The binder in this story covers a mostly helical surface on the PadR N-terminal domain of an archaeal transcription regulator. Valines and tyrosines lie exposed there, bordered by positively charged side chains, with a strand and a loop off to one side.

The target sequence is: MAKKSSEPLAYTRLVNKITKENLWLYILKLLTTRKMYAYEINKEMKAVFGFSTATVTVYVVLYKLQREGLIQLGETRSVLGRPDRKYYEITEAGTAALHDGITFLEDVVKKLT

The starting binder, an 82-residue miniprotein, is: NSEDKIKYLEIRIRRLEKERRTLEKQILSILEALEKEDGDFDYPSASNNPLYKILKAVIAEHPQKMEEVEELIEELEKLKKQ

The binder meets the target with two helices and the loop between them. Each round mutates the best design so far, the parent, and is compared with it. All structures and effects come from computer prediction, and none has been checked by experiment.

What happens with R21L in the binder's first helix and F41M in its loop? The pair is predicted to be tolerated, with no real gain, so the parent stays. Removing R21 takes a positive charge away from the target's R82. F41 packed against the target's K64, while the more flexible M41 also reaches V60 and Y63. However, the binder's H62 loses its hydrogen bond to the target's Y59, and the gains and losses may cancel.

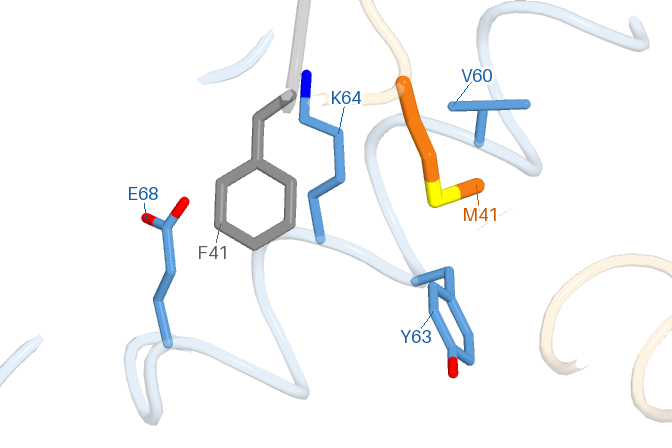
F41M beside the target's V60, Y63, K64 and E68, with the old side chain gray, the new one orange and target residues blue. The close-ups each come from a single predicted structure, whose polar contacts are dashed; the text counts only contacts that most of the models share.

How does F41M fare with L31S, in the first helix? This variant underperforms in silico. The binder's L31 packs against the target's V60 and Y63, a greasy patch that a small, polar serine would cover poorly. The variant has no reliable pose, so its contacts are unknown, but since F41M was tolerated in the previous pairing, suspicion falls on the serine.

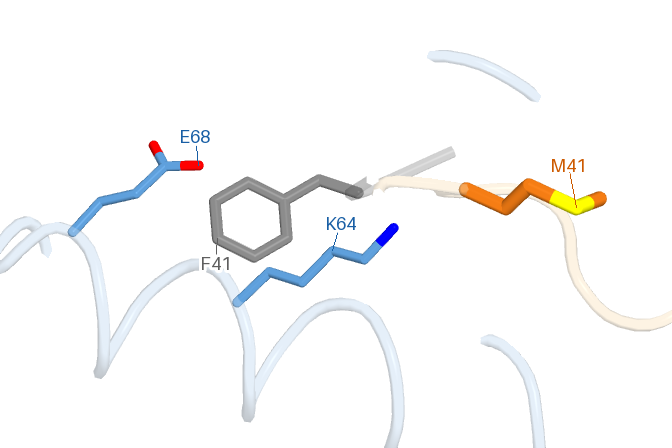
F41M near the target's K64 and E68, with the variant laid onto the parent's pose.

What about E10Q and R21Y in the first helix, plus E70I in the second? The calculation is indifferent, and the parent is kept. Binder position 10 only grazes the target's L80 with either side chain, and Y21 just brushes the target's D84. Isoleucine cannot make the hydrogen bond that E70 formed with the target's Y39, which suggests that this bond is dispensable or its loss is offset.

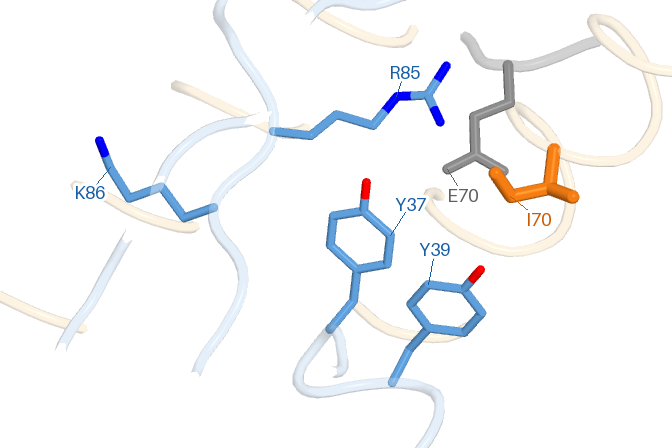
E70I with the target's Y37, Y39, R85 and K86.

Next, what do E24R and L31V do in the first helix? The predicted effect is negative. The binder's E24 had no consistent contact with the target, whereas L31 lay on its V60 and Y63. Valine is still hydrophobic, but it is shorter and may not reach as far. With no trustworthy pose, the charge reversal at position 24 cannot be cleared either.

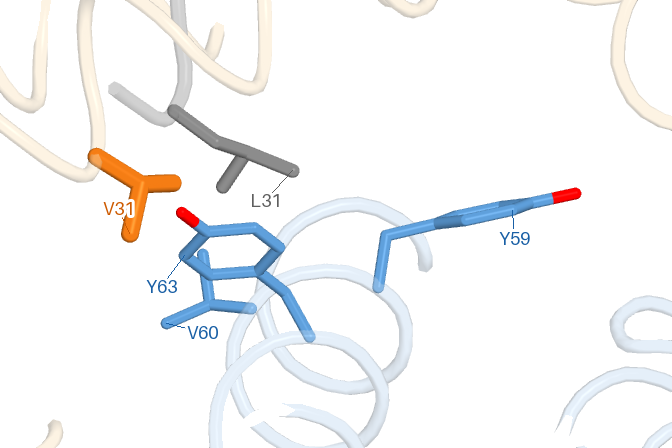
L31V with the target's Y59, V60 and Y63.

How does the binder respond to E35V, late in the first helix, with F41Y in the loop? The modelled interaction gets weaker. In the parent, E35 packs on the target's Y63, hydrogen-bonds to it and forms a salt bridge with R67. Valine can make neither polar interaction, while F41Y adds a hydroxyl to the ring beside the target's K64. Either could matter, and the predicted pose is too uncertain to say.

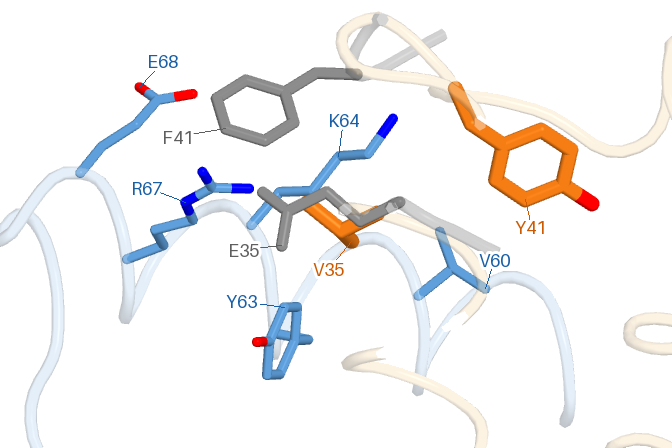
F41Y and E35V with the target's V60, Y63, K64, R67 and E68.

And if F41Y comes with E10W and L28Y, both in the first helix? The trio is disfavored by the calculation, and no dependable pose emerges. The binder's L28 rests on the target's Y63, where a bulkier tyrosine might not fit, and the tryptophan lands at the fringe near the target's L80. F41Y has now appeared in two weaker variants, though never alone.

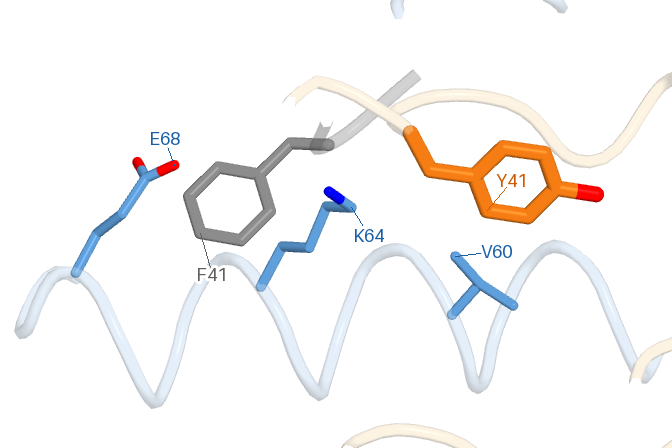
F41Y with the target's V60, K64 and E68.

What comes of combining E10N, L31E and F41M? The set is predicted to be severely damaging. Binder position 10 is peripheral and M41 has been tolerated before, so L31E is the likeliest cause. It would push a charge against the target's V60 and Y63, and burying a carboxylate without a positive partner is costly. This remains an inference, as the complex cannot be modelled with confidence.

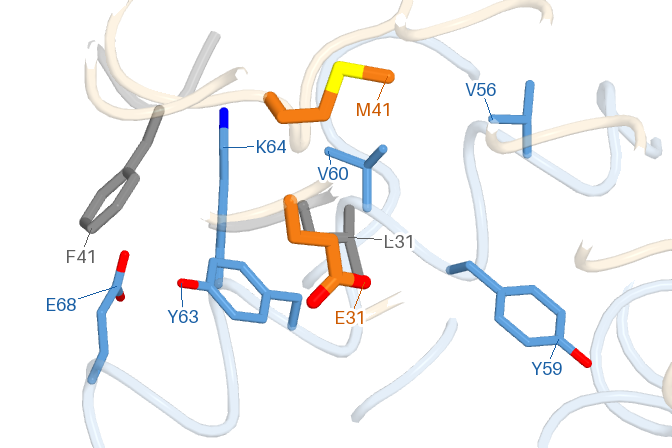
F41M and L31E, laid onto the parent's pose, near the target's V56, Y59, V60, Y63, K64 and E68.

How does E32Q, in the first helix, pair with F41M? This variant outperforms in silico and becomes the new parent. Q32 packs on the target's Y63 as E32 did, now without a charge. M41 lies against the target's V60 and Y63, and the backbone hydrogen bond to K64 passes from binder residue 41 to D40. The binder's P44 also settles on V60.

The loop seems to cover the hydrophobic patch more fully. Yet the same methionine brought no net gain alongside R21L, so the credit belongs to the pair.

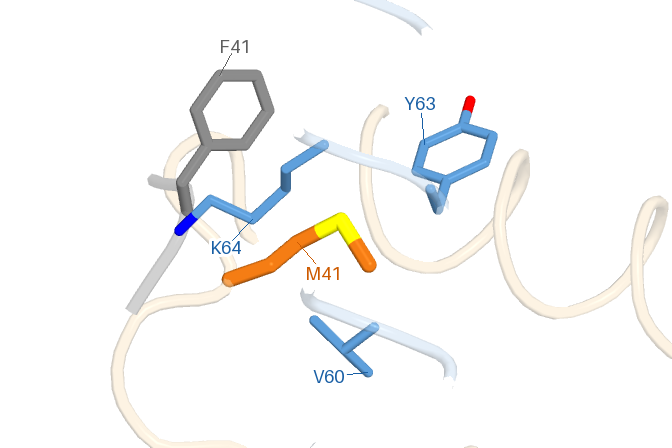
F41M with the target's V60, Y63 and K64, with the old binder laid onto the new pose.

What does K56F do by itself in the second helix? It is disfavored by the calculation. Both the lysine and the phenylalanine pack against the target's V56, and the binder's P44 now touches that valine too. The contacts do not explain the decline, but a more hydrophobic side chain is evidently no automatic improvement, even beside a hydrophobic partner.

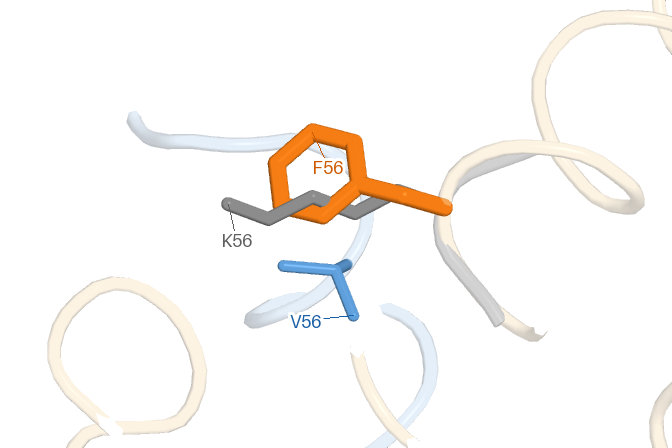
The binder's K56F beside the target's V56.

What if the first helix takes E24G and E35K? The modelled interaction gets much weaker, and the pose becomes unreliable. The binder's E24 only skimmed the target's K86, but glycine tends to destabilize a helix. E35K puts a positive charge where glutamate paired with the target's R67, plausibly turning attraction into repulsion. Both mutations could contribute.

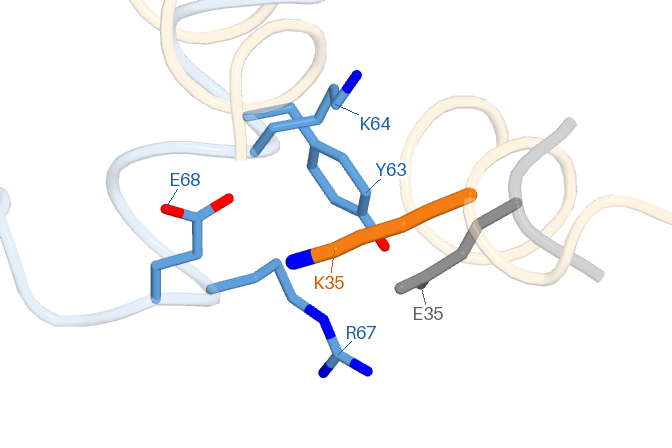
E35K, laid onto the parent's pose, with the target's Y63, K64, R67 and E68.

How do L31H and L55R fare, one in each helix? The predicted effect is strongly negative, with no credible pose to inspect. The binder's L31 covered the target's V60 and Y63, and its L55 covered V56. A polar ring and a charged arginine are probably poor replacements on this water-shunning surface. Every variant that replaces L31 has fallen behind, although each carried other mutations too.

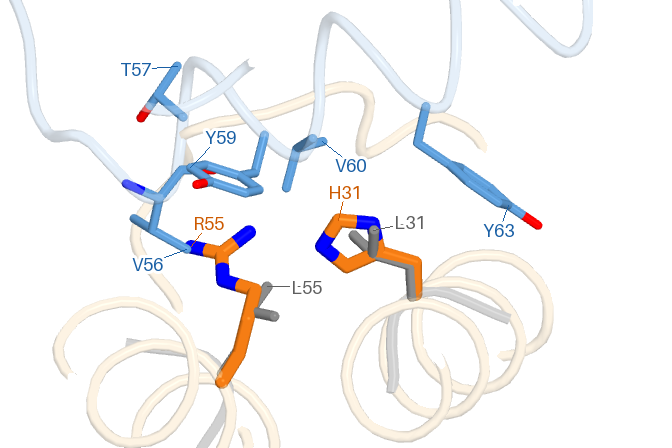
L31H and L55R, laid onto the parent's pose, with the target's V56, T57, Y59, V60 and Y63.

What about P63D alone, in the second helix? It is predicted to be highly advantageous and is carried forward. Proline packed on the target's Y39 but had no polar side chain to offer. Aspartate keeps that packing and hydrogen-bonds to the target's Y59, while the binder's H62 loses its bond to the same tyrosine.

Farther away, the binder's E17 gains a salt bridge with the target's R85, which R20 also approaches, and contacts with the target's V79 and L80 fall away. The mutation is isolated but the mechanism is not: the new bond, a helix freed of proline and a shift in seating may all help.

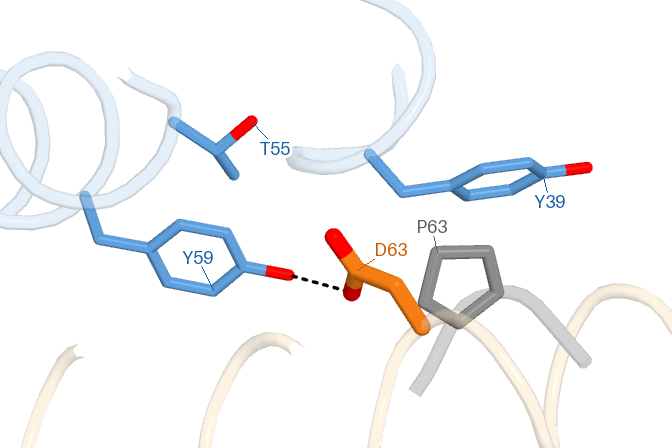
The binder's P63D with the target's Y39, T55 and Y59.

What follows from E17Y in the first helix, with Y52V and M66G in the second? The variant underperforms in silico. Y17 packs on the target's S78 and D84 but gives up the salt bridge with R85. V52 loses the tyrosine's light touch on the target's V56 and V60. Glycine, with no side chain, abandons the packing of M66 against the target's Y37, Y39 and R85. The new contacts apparently do not repay these losses.

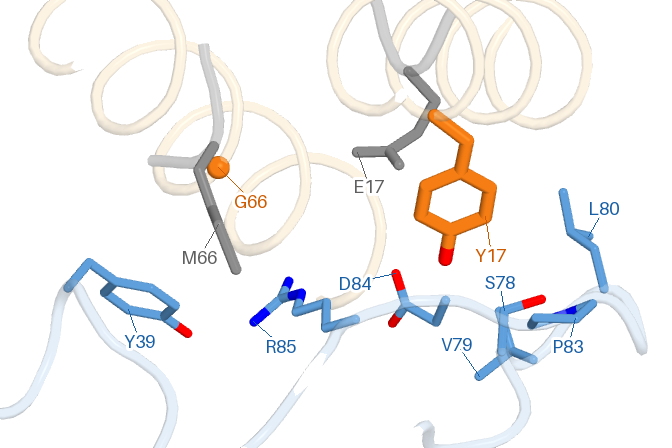
E17Y and M66G with the target's Y39, S78, V79, L80, P83, D84 and R85.

How does the first helix take E35M on its own? The mutation is predicted to be damaging. Methionine packs on the target's Y63 and K64, but the hydrogen bond to Y63 and the salt bridge to R67 are gone. The binder's M41 also slips off Y63. This is the cleanest evidence that position 35 benefits from its carboxylate, and it fits the earlier variants carrying valine and lysine.

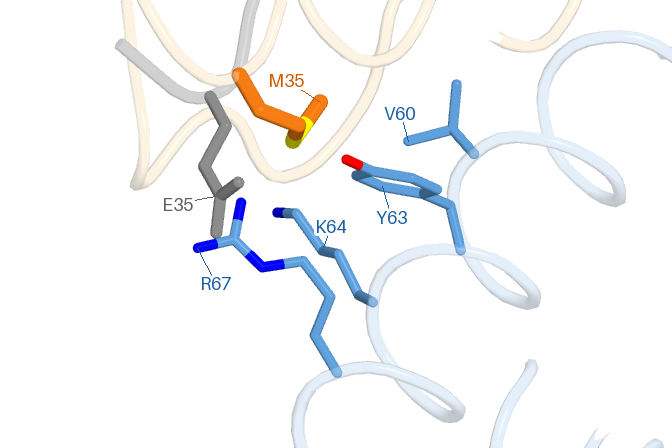
E35M with the target's V60, Y63, K64 and R67.

What do I59V, M66I and E70N do together along the second helix? They are favored by the calculation, and all three pass into the parent. The smaller V59 keeps the isoleucine's contacts with the target's T55, V56 and Y59. I66 holds on to the target's Y39 but lets go of Y37 and R85, and N70 hydrogen-bonds to R85 in place of the glutamate's salt bridge.

Meanwhile, the binder's H62 regains its hydrogen bond to the target's Y59, and Y52 packs on V56, though the loop loses a salt bridge from D42 to the target's K64. Shorter side chains may let the helix sit more snugly, but no single mutation can claim the gain.

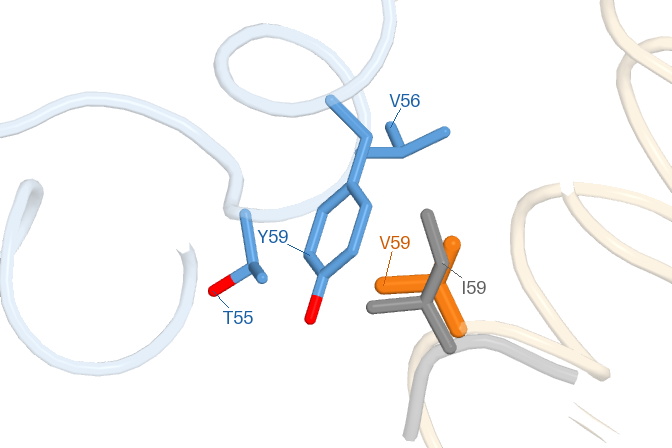
The binder's I59V with the target's T55, V56 and Y59.

What is the effect of R20E in the first helix? The modelled interaction gets weaker, so the parent stands. The binder's R20 sat near the target's R85, like charge beside like, and E20 does form a salt bridge there. But the binder's E17 loses its own bridge to R85, and D63 switches its hydrogen bond from the target's Y59 to T55. The new pairing seems to displace existing interactions instead of adding to them.

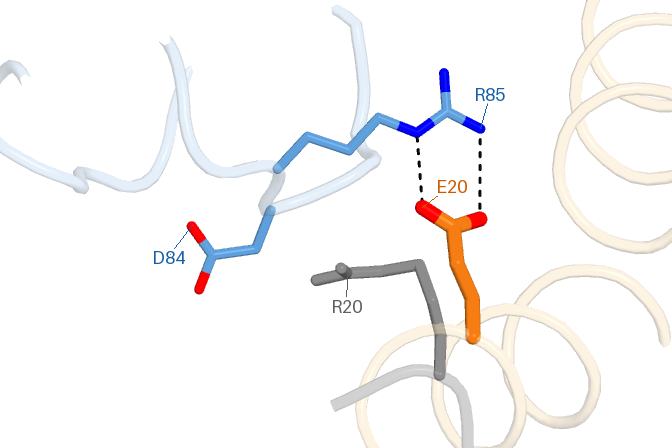
R20E with the target's D84 and R85.

The best design overall carries E32Q, F41M, I59V, P63D, M66I and E70N. It far outperforms the start in silico, and its interface is predicted with confidence.

Its sequence is: NSEDKIKYLEIRIRRLEKERRTLEKQILSILQALEKEDGDMDYPSASNNPLYKILKAVVAEHDQKIEEVNELIEELEKLKKQ

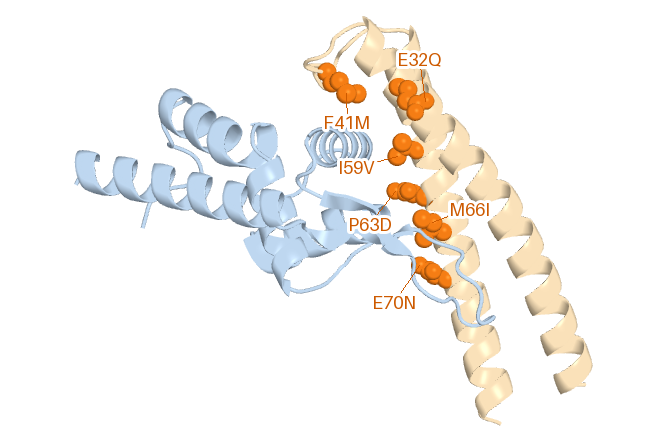
The final complex, with the target pale blue, the binder pale orange and side chains that differ from the start as orange spheres.

So what does this target want? The predictions favor a hydrophobic center over its V56, Y59, V60 and Y63, supplied by the binder's I27, L28, L31, M41, L55 and V59, with Q32 and Y52 alongside. Around that center they favor well-placed polar groups: the binder's E35 for the target's Y63 and R67, H62 and D63 for its Y59, and E17 and N70 for its R85. The binder's I66 and D63 cover the target's Y39. The clearest single gain comes from aspartate in place of proline at binder position 63.

The predictions argue against variants that shrink L31, put polar or charged residues at binder positions 31 and 55, strip the carboxylate from E35, or place glycine in the helices, though most of that evidence comes from combined mutations. They also disfavor K56F and R20E, a reminder that a greasier side chain or a new salt bridge has to be judged by its effect on the whole interface.